User: The target is a Brachybacterium nucleotidyltransferase family protein: MDAEVVTHQPTVTLQDVRAAAPRIRSVVKKHRGTGRVLVFGSVARGTTSRASDVDLLVEFESAASYFDLIAAQLELSDELGVPVDVMSLGARGRAADHARAQAVALT

The starting binder is a nanobody: QVQLQESGGGLVQPGGSLRLSCAASGSVSDIEFTGWYRQPPGKQREWVATIFSNGNIMYADSVKGRFAISRDNAKNTVYLQMNDLKPEDTAVYYCNAVSDWKLSWGQGTQVTVSS

A model of the two together, with the target as the first chain:
């Protein structure tokens, strides 16, 4: 008799993300981030107790490339156990403007 | 927003070949590059190959000489031709694209290399 497979979607809160701030900054700096990180999206608004993903604005050094963004996103997802979406703090466009307007500091 | 759909995965014997496709739709005109990543069982997703909008191509050392990435602009599709496949190439293969400073991923296609 096979064991029943239970699908579970892990969730996190802003408090969880902030508790992981040292790990988050370490990963970001490894991938040419400056260490400045903001949180946006549903986890940042405080209107839900739990979120199934984490949206981060990350400041990257001028020499960084999109490969650094991809690597940071993948490693942060692994570290936090939920999908992480990384956007450059210096990105242009409406989506970036809206993200910056709603973002809160990581710490 | 860009949507990506992978196809072409399957079961193949060592030494065999497969061609993966990554079809892009939505806001495709501003894609700066498209790439392939793979996630072997129990491991982190790792980079495989990238094709840039200007045509430049990069490969991971582990696949150089065996894999070839290409693009059909008329179909908004990027291909990964995988030759001389090895059991170590077994993974879920994901394509991604960067547009407007946002990374998009497909759902993945399974490649299994087993005798």
């Amino acid at each position: 008799m096979d064991a029943e497979v239970v699908t579970h979607q892990p969730t996190v809160t802003l408090q969880d993300v902030r508790a992981a701030a040292p790990r988050i900054r370490s990963v970001v700096k490894k991938h040419r981030g400056t260490g400045r990180v903001l949180v946006f999206g549903s986890v940042a608004r405080g209107t839900t107790s739990r979120a199934s993903d984490v949206d981060l604005l990350v400041e990257f050094e001028s020499a960084a490339s999109y490969f650094d963004l991809i690597a940071a996103q993948l490693e942060l997802s692994d570290e936090l156990g939920v999908p992480v979406d990384v956007m450059s703090l210096g990105a242009r466009g409406r989506a970036a403007d809206h993200a910056r307007a709603q973002a809160v500091a990581l710490t | 927003q860009v949507q990506l759909q992978e196809s072409g995965g399957g079961l193949v014997q060592p030494g065999g070949s497969l061609r993966l496709s990554c079809a892009a739709s939505g806001s495709v005109s501003d894609i700066e590059f498209t790439g392939w990543y793979r996630q072997p069982p129990g491991k982190q997703r790792e980079w495989v190959a990238t094709i840039f909008s200007n045509g430049n191509i990069m490969y991971a050392d582990s696949v150089k000489g065996r894999f070839a990435i290409s693009r059909d602009n008329a179909k908004n599709t990027v291909y990964l031709q995988m030759n001389d496949l090895k059991p170590e190439d077994t993974a879920v293969y994901y394509c991604n694209a960067v547009s407007d400073w946002k990374l998009s991923w497909g759902q993945g296609t399974q490649v299994t290399v087993s005798s």

Where is the site?

Expert: It spans the target's helical Y66, F67, L69, I70, Q73, L74 and D78, strand residues V86 to S88, and neighbours including R92. Numbering is sequential along each chain, without an antibody scheme. All structures and binding outcomes here are computer predictions, not measurements.

User: What does N96K+L103E do in the binder's CDR3?

Expert: The starting nanobody has no reliable placement on the target, so its contacts are unknown. The pair is predicted to be harmful. Placement stays uncertain, and neither new charge can be blamed alone.

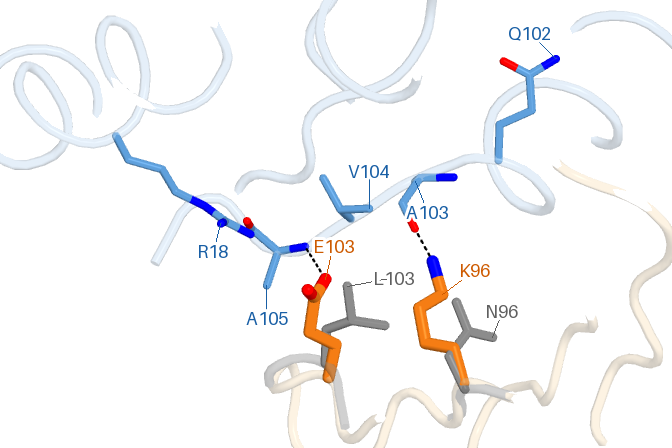
N96K+L103E near target R18 and Q102 to A105, with the old binder laid onto the new pose, old side chains gray, new ones orange and target residues blue. In every panel, a dashed line is a polar contact in that particular model; the description keeps to bonds found in a majority of the models.

User: And V98T, also in CDR3?

Expert: V98 has no known partner either. Threonine is predicted to diminish binding. No clear pose emerges, but since threonine resembles valine in shape, its hydroxyl may be unwelcome.

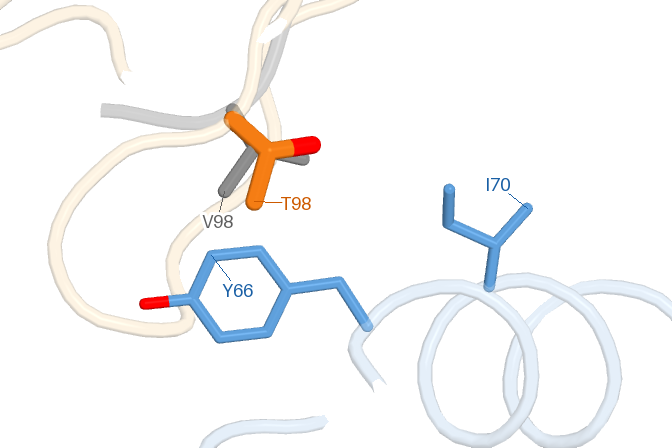
V98T with target Y66 and I70.

User: What about V98I?

Expert: Replacing that same valine with isoleucine is predicted to boost binding, so this becomes the parent sequence, the base for further mutations. The binder now settles with I98 against target Y66. In this background, the extra carbon may help it reach the ring.

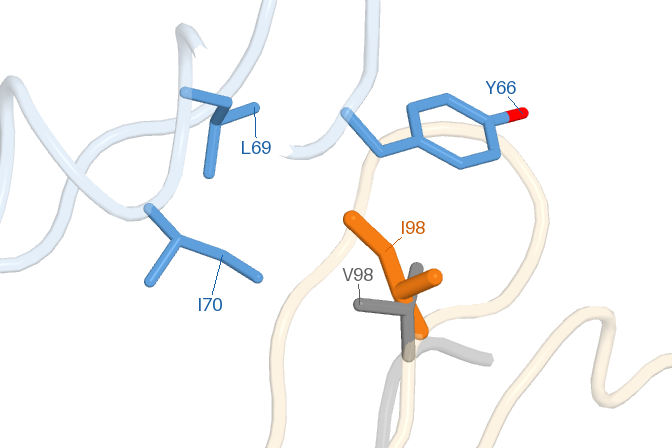
V98I with target Y66, L69 and I70.

User: How does W101Y+L103F fare?

Expert: In CDR3, W101 lies against target S65, Y66, L69 and S88 and hydrogen-bonds to Y66, while L103 touches target L69 and I70. This step is predicted to be very harmful, and the pose becomes uncertain. Tyrosine may cover too little surface, or phenylalanine may crowd the helix.

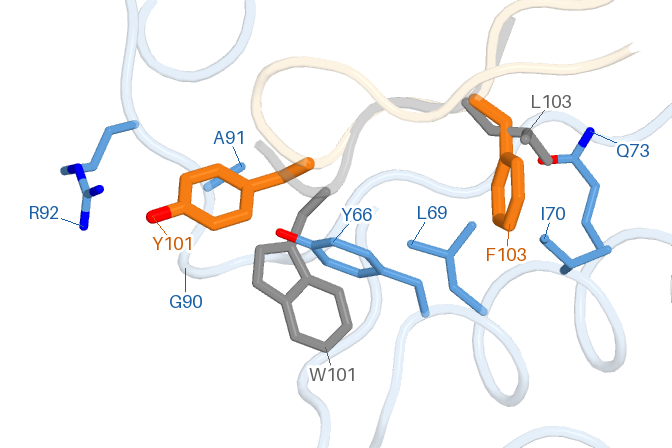
W101Y+L103F laid onto the earlier pose, with target Y66, L69, I70, Q73 and R92.

User: And L103M alone?

Expert: Giving up the leucine on target L69 and I70 is predicted to diminish binding. The variant cannot be placed reliably; perhaps flexible methionine holds that patch less firmly than a branched side chain.

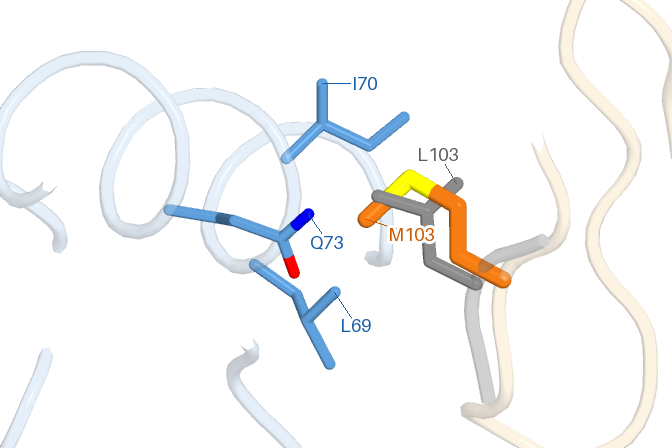
L103M with target L69, I70 and Q73.

User: What happens with F33L+I98V+K102G?

Expert: F33 in CDR1 touches target Y66 and I70, I98 touches Y66, and K102 in CDR3 has no steady partner. Together the mutations are predicted to diminish binding greatly, leaving no dependable pose. Trimming two contacts or loosening the loop with glycine could be responsible.

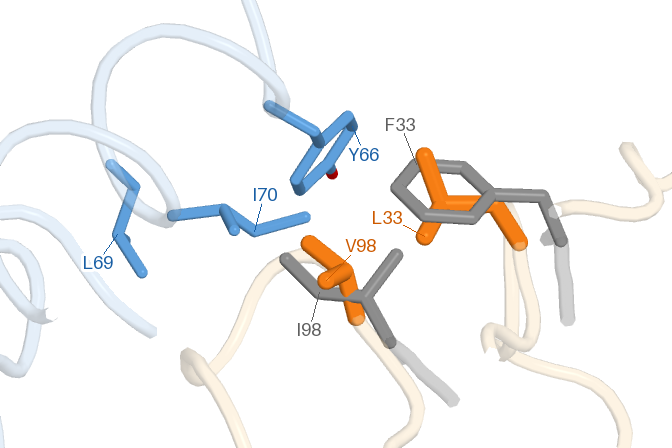
F33L+I98V with target Y66, L69 and I70.

User: What does I98R do?

Expert: It replaces the isoleucine on target Y66 and is predicted to be very harmful. The binder loses its defined placement, plausibly because a long, charged side chain suits this hydrophobic spot poorly.

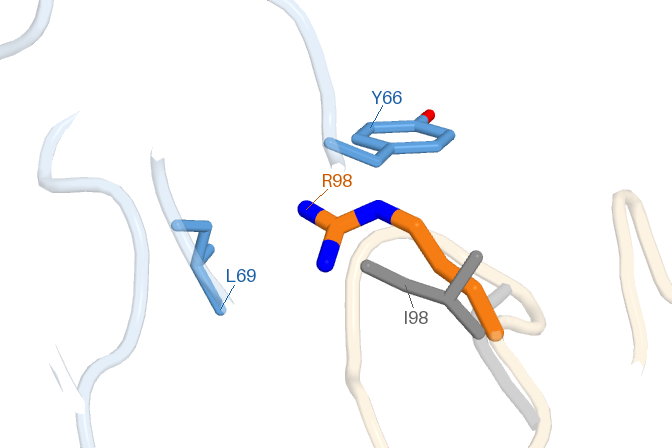
I98R laid onto the earlier pose, with target Y66 and L69.

User: How about E32A+F33L+L103I?

Expert: E32 in CDR1 touches and hydrogen-bonds to target Y66, F33 meets Y66 and I70, and L103 meets L69 and I70. The combination is predicted to be helpful and joins I98 in the parent sequence.

A32 and L33 both rest on target Y66, while I103 reaches Q73 as well as L69 and I70. Binder I98 and W105 gain contact with target I70, and K102 with target M87, though W101 loses a hydrogen bond to Y66. Smaller CDR1 side chains may let the binder sit closer, but no single mutation can take the credit.

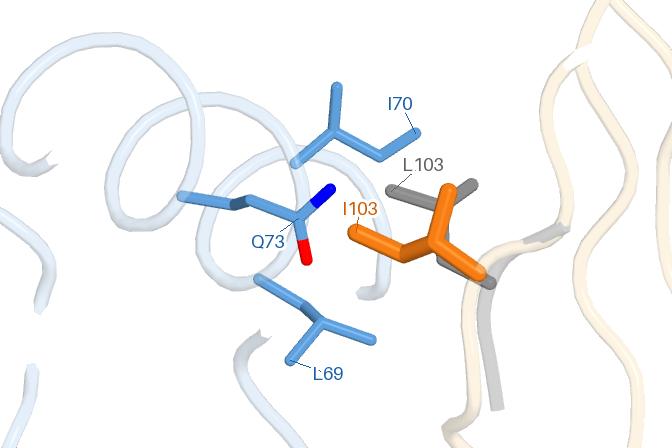
L103I with target L69, I70 and Q73.

User: What about T50G in CDR2?

Expert: T50 lies against target F67. Removing its side chain is predicted to boost binding, and the mutation is kept. G50 makes no lasting contact, but binder L33 now reaches F67, suggesting that glycine makes room for a better fit around the ring.

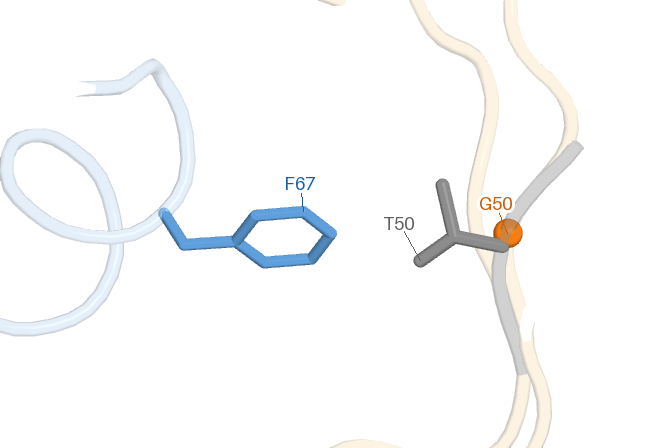
T50G with target F67.

User: And K102R?

Expert: K102 rests on target M87. Arginine is predicted to be helpful and enters the parent sequence. It touches the same residue, so the contacts do not explain the gain, though its flat guanidinium group might cover methionine better.

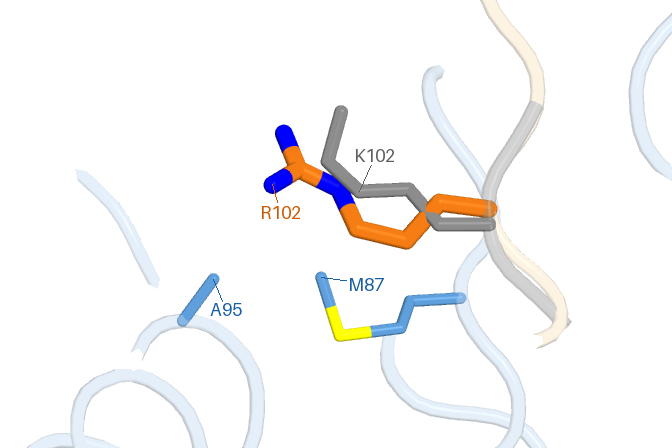
K102R with target M87 and A95.

User: What comes of M58V?

Expert: M58 in CDR2 sits against target F67. The swap is predicted to be harmless, leaving binding about level, and the parent sequence keeps methionine. Valine only grazes F67, so close contact here seems dispensable.

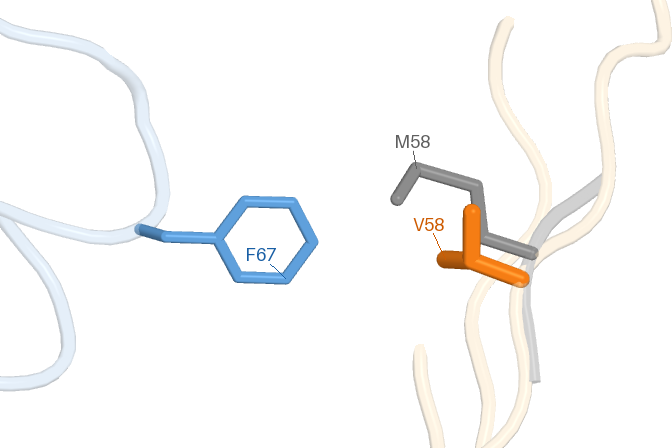
M58V with target F67.

User: How does I98L fare?

Expert: I98 now bridges target Y66 and I70. Leucine is predicted to diminish binding sharply. It keeps Y66 but loses I70, while binder W101 trades target S65 for A91 and R102 gains a salt bridge to target D85. Moving the branch away from the backbone probably spoils the fit against the helix.

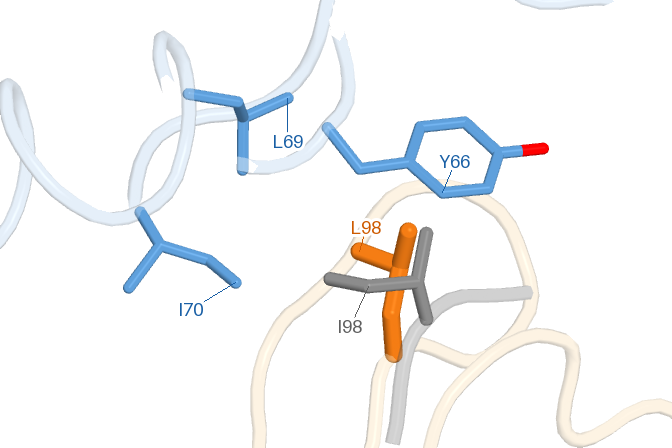
I98L with target Y66, L69 and I70.

User: What about L33V?

Expert: L33 spans target Y66 and F67. Shortening it is predicted to be very harmful. Valine touches only Y66, so its shape probably fits the two rings less well.

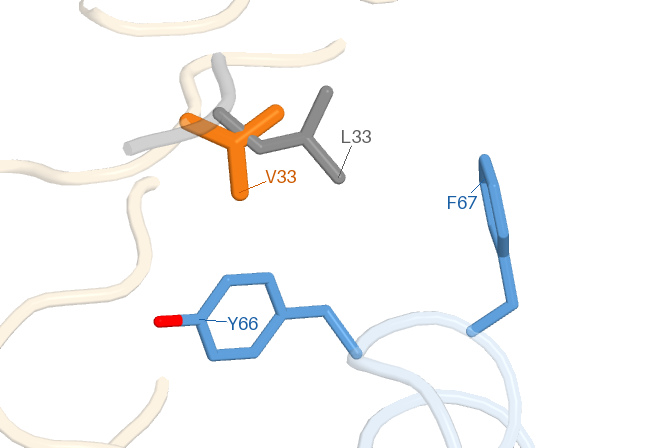
L33V with target Y66 and F67.

User: And L33I?

Expert: Exchanging the same leucine on target Y66 and F67 for its isomer is predicted to diminish binding greatly. Isoleucine touches both rings, and binder R102 gains a salt bridge to target D85, so the contacts do not explain the loss. Both valine and isoleucine branch at the beta carbon, next to the backbone, which this position may tolerate poorly.

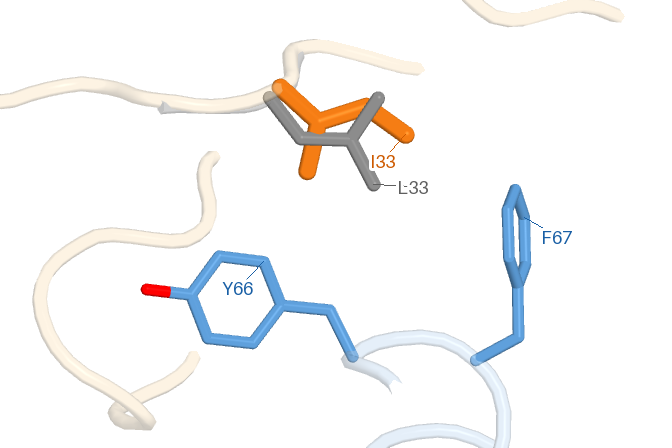
L33I with target Y66 and F67.

User: What does I103M do?

Expert: I103 covers target L69, I70 and Q73. This step is predicted to be very harmful. Methionine keeps those partners and binder R102 pairs with target D85, but W105 loses target I70. The stiffer isoleucine may support the packing around it.

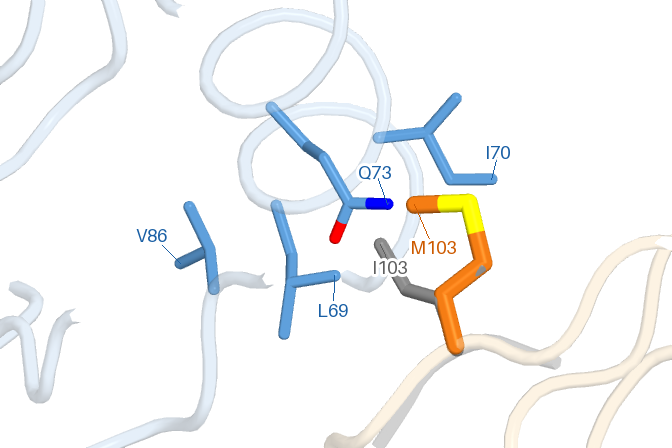
I103M with target L69, I70, Q73 and V86.

User: How about N54D+I98V?

Expert: N54 in CDR2 has no regular partner, while I98 touches target Y66 and I70. The pair is predicted to boost binding and is carried forward. V98 keeps both contacts and D54 gains none, leaving the improvement unexplained. Valine may suffice in the remodelled interface, or aspartate may help indirectly; this step cannot separate them.

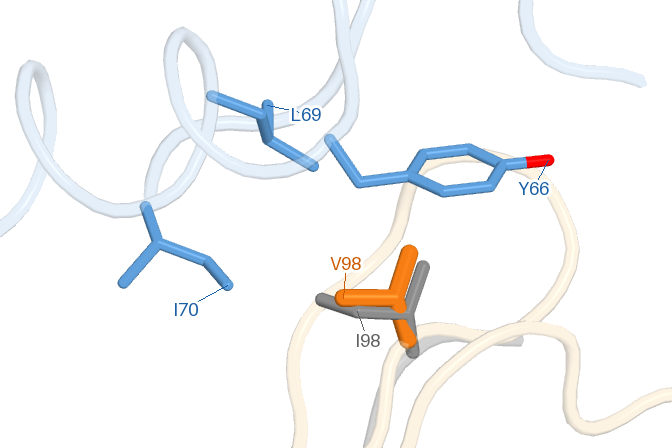
I98V with target Y66, L69 and I70.

User: Which design is best overall?

Expert: The one carrying E32A+F33L+T50G+N54D+K102R+L103I, with position 98 back at valine. It has a confidently modelled interface and is predicted to bind far better than the start: QVQLQESGGGLVQPGGSLRLSCAASGSVSDIALTGWYRQPPGKQREWVAGIFSDGNIMYADSVKGRFAISRDNAKNTVYLQMNDLKPEDTAVYYCNAVSDWRISWGQGTQVTVSS

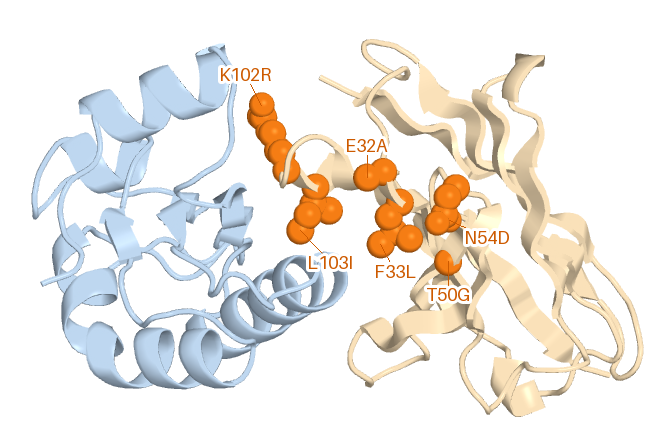
The whole final complex, target pale blue and binder pale orange, with side chains that differ from the start as orange spheres.

User: What does this target want from a binder?

Expert: The predictions favor closely fitted hydrophobic side chains along the target helix. On the binder, that means leucine at 33 against Y66 and F67, valine or isoleucine at 98 against Y66 and I70, and isoleucine at 103 against L69, I70 and Q73. Glycine is favored at 50 and arginine at 102, beside target M87. A32 fits and W101 links the target's helix and strand, though neither is tested alone.

Untested binder residues complete the modelled interface. W47 and F52 meet target F67, while Y37, R45 and W105 cover target L74. Q44 hydrogen-bonds to target D78, and D100 to the backbone of target R92.

The predictions disfavor polar residues or leucine at binder position 98, beta-branching at 33 and methionine at 103. A salt bridge to target D85 does not rescue the variants that gain it, so the shape of the hydrophobic contacts appears to matter more.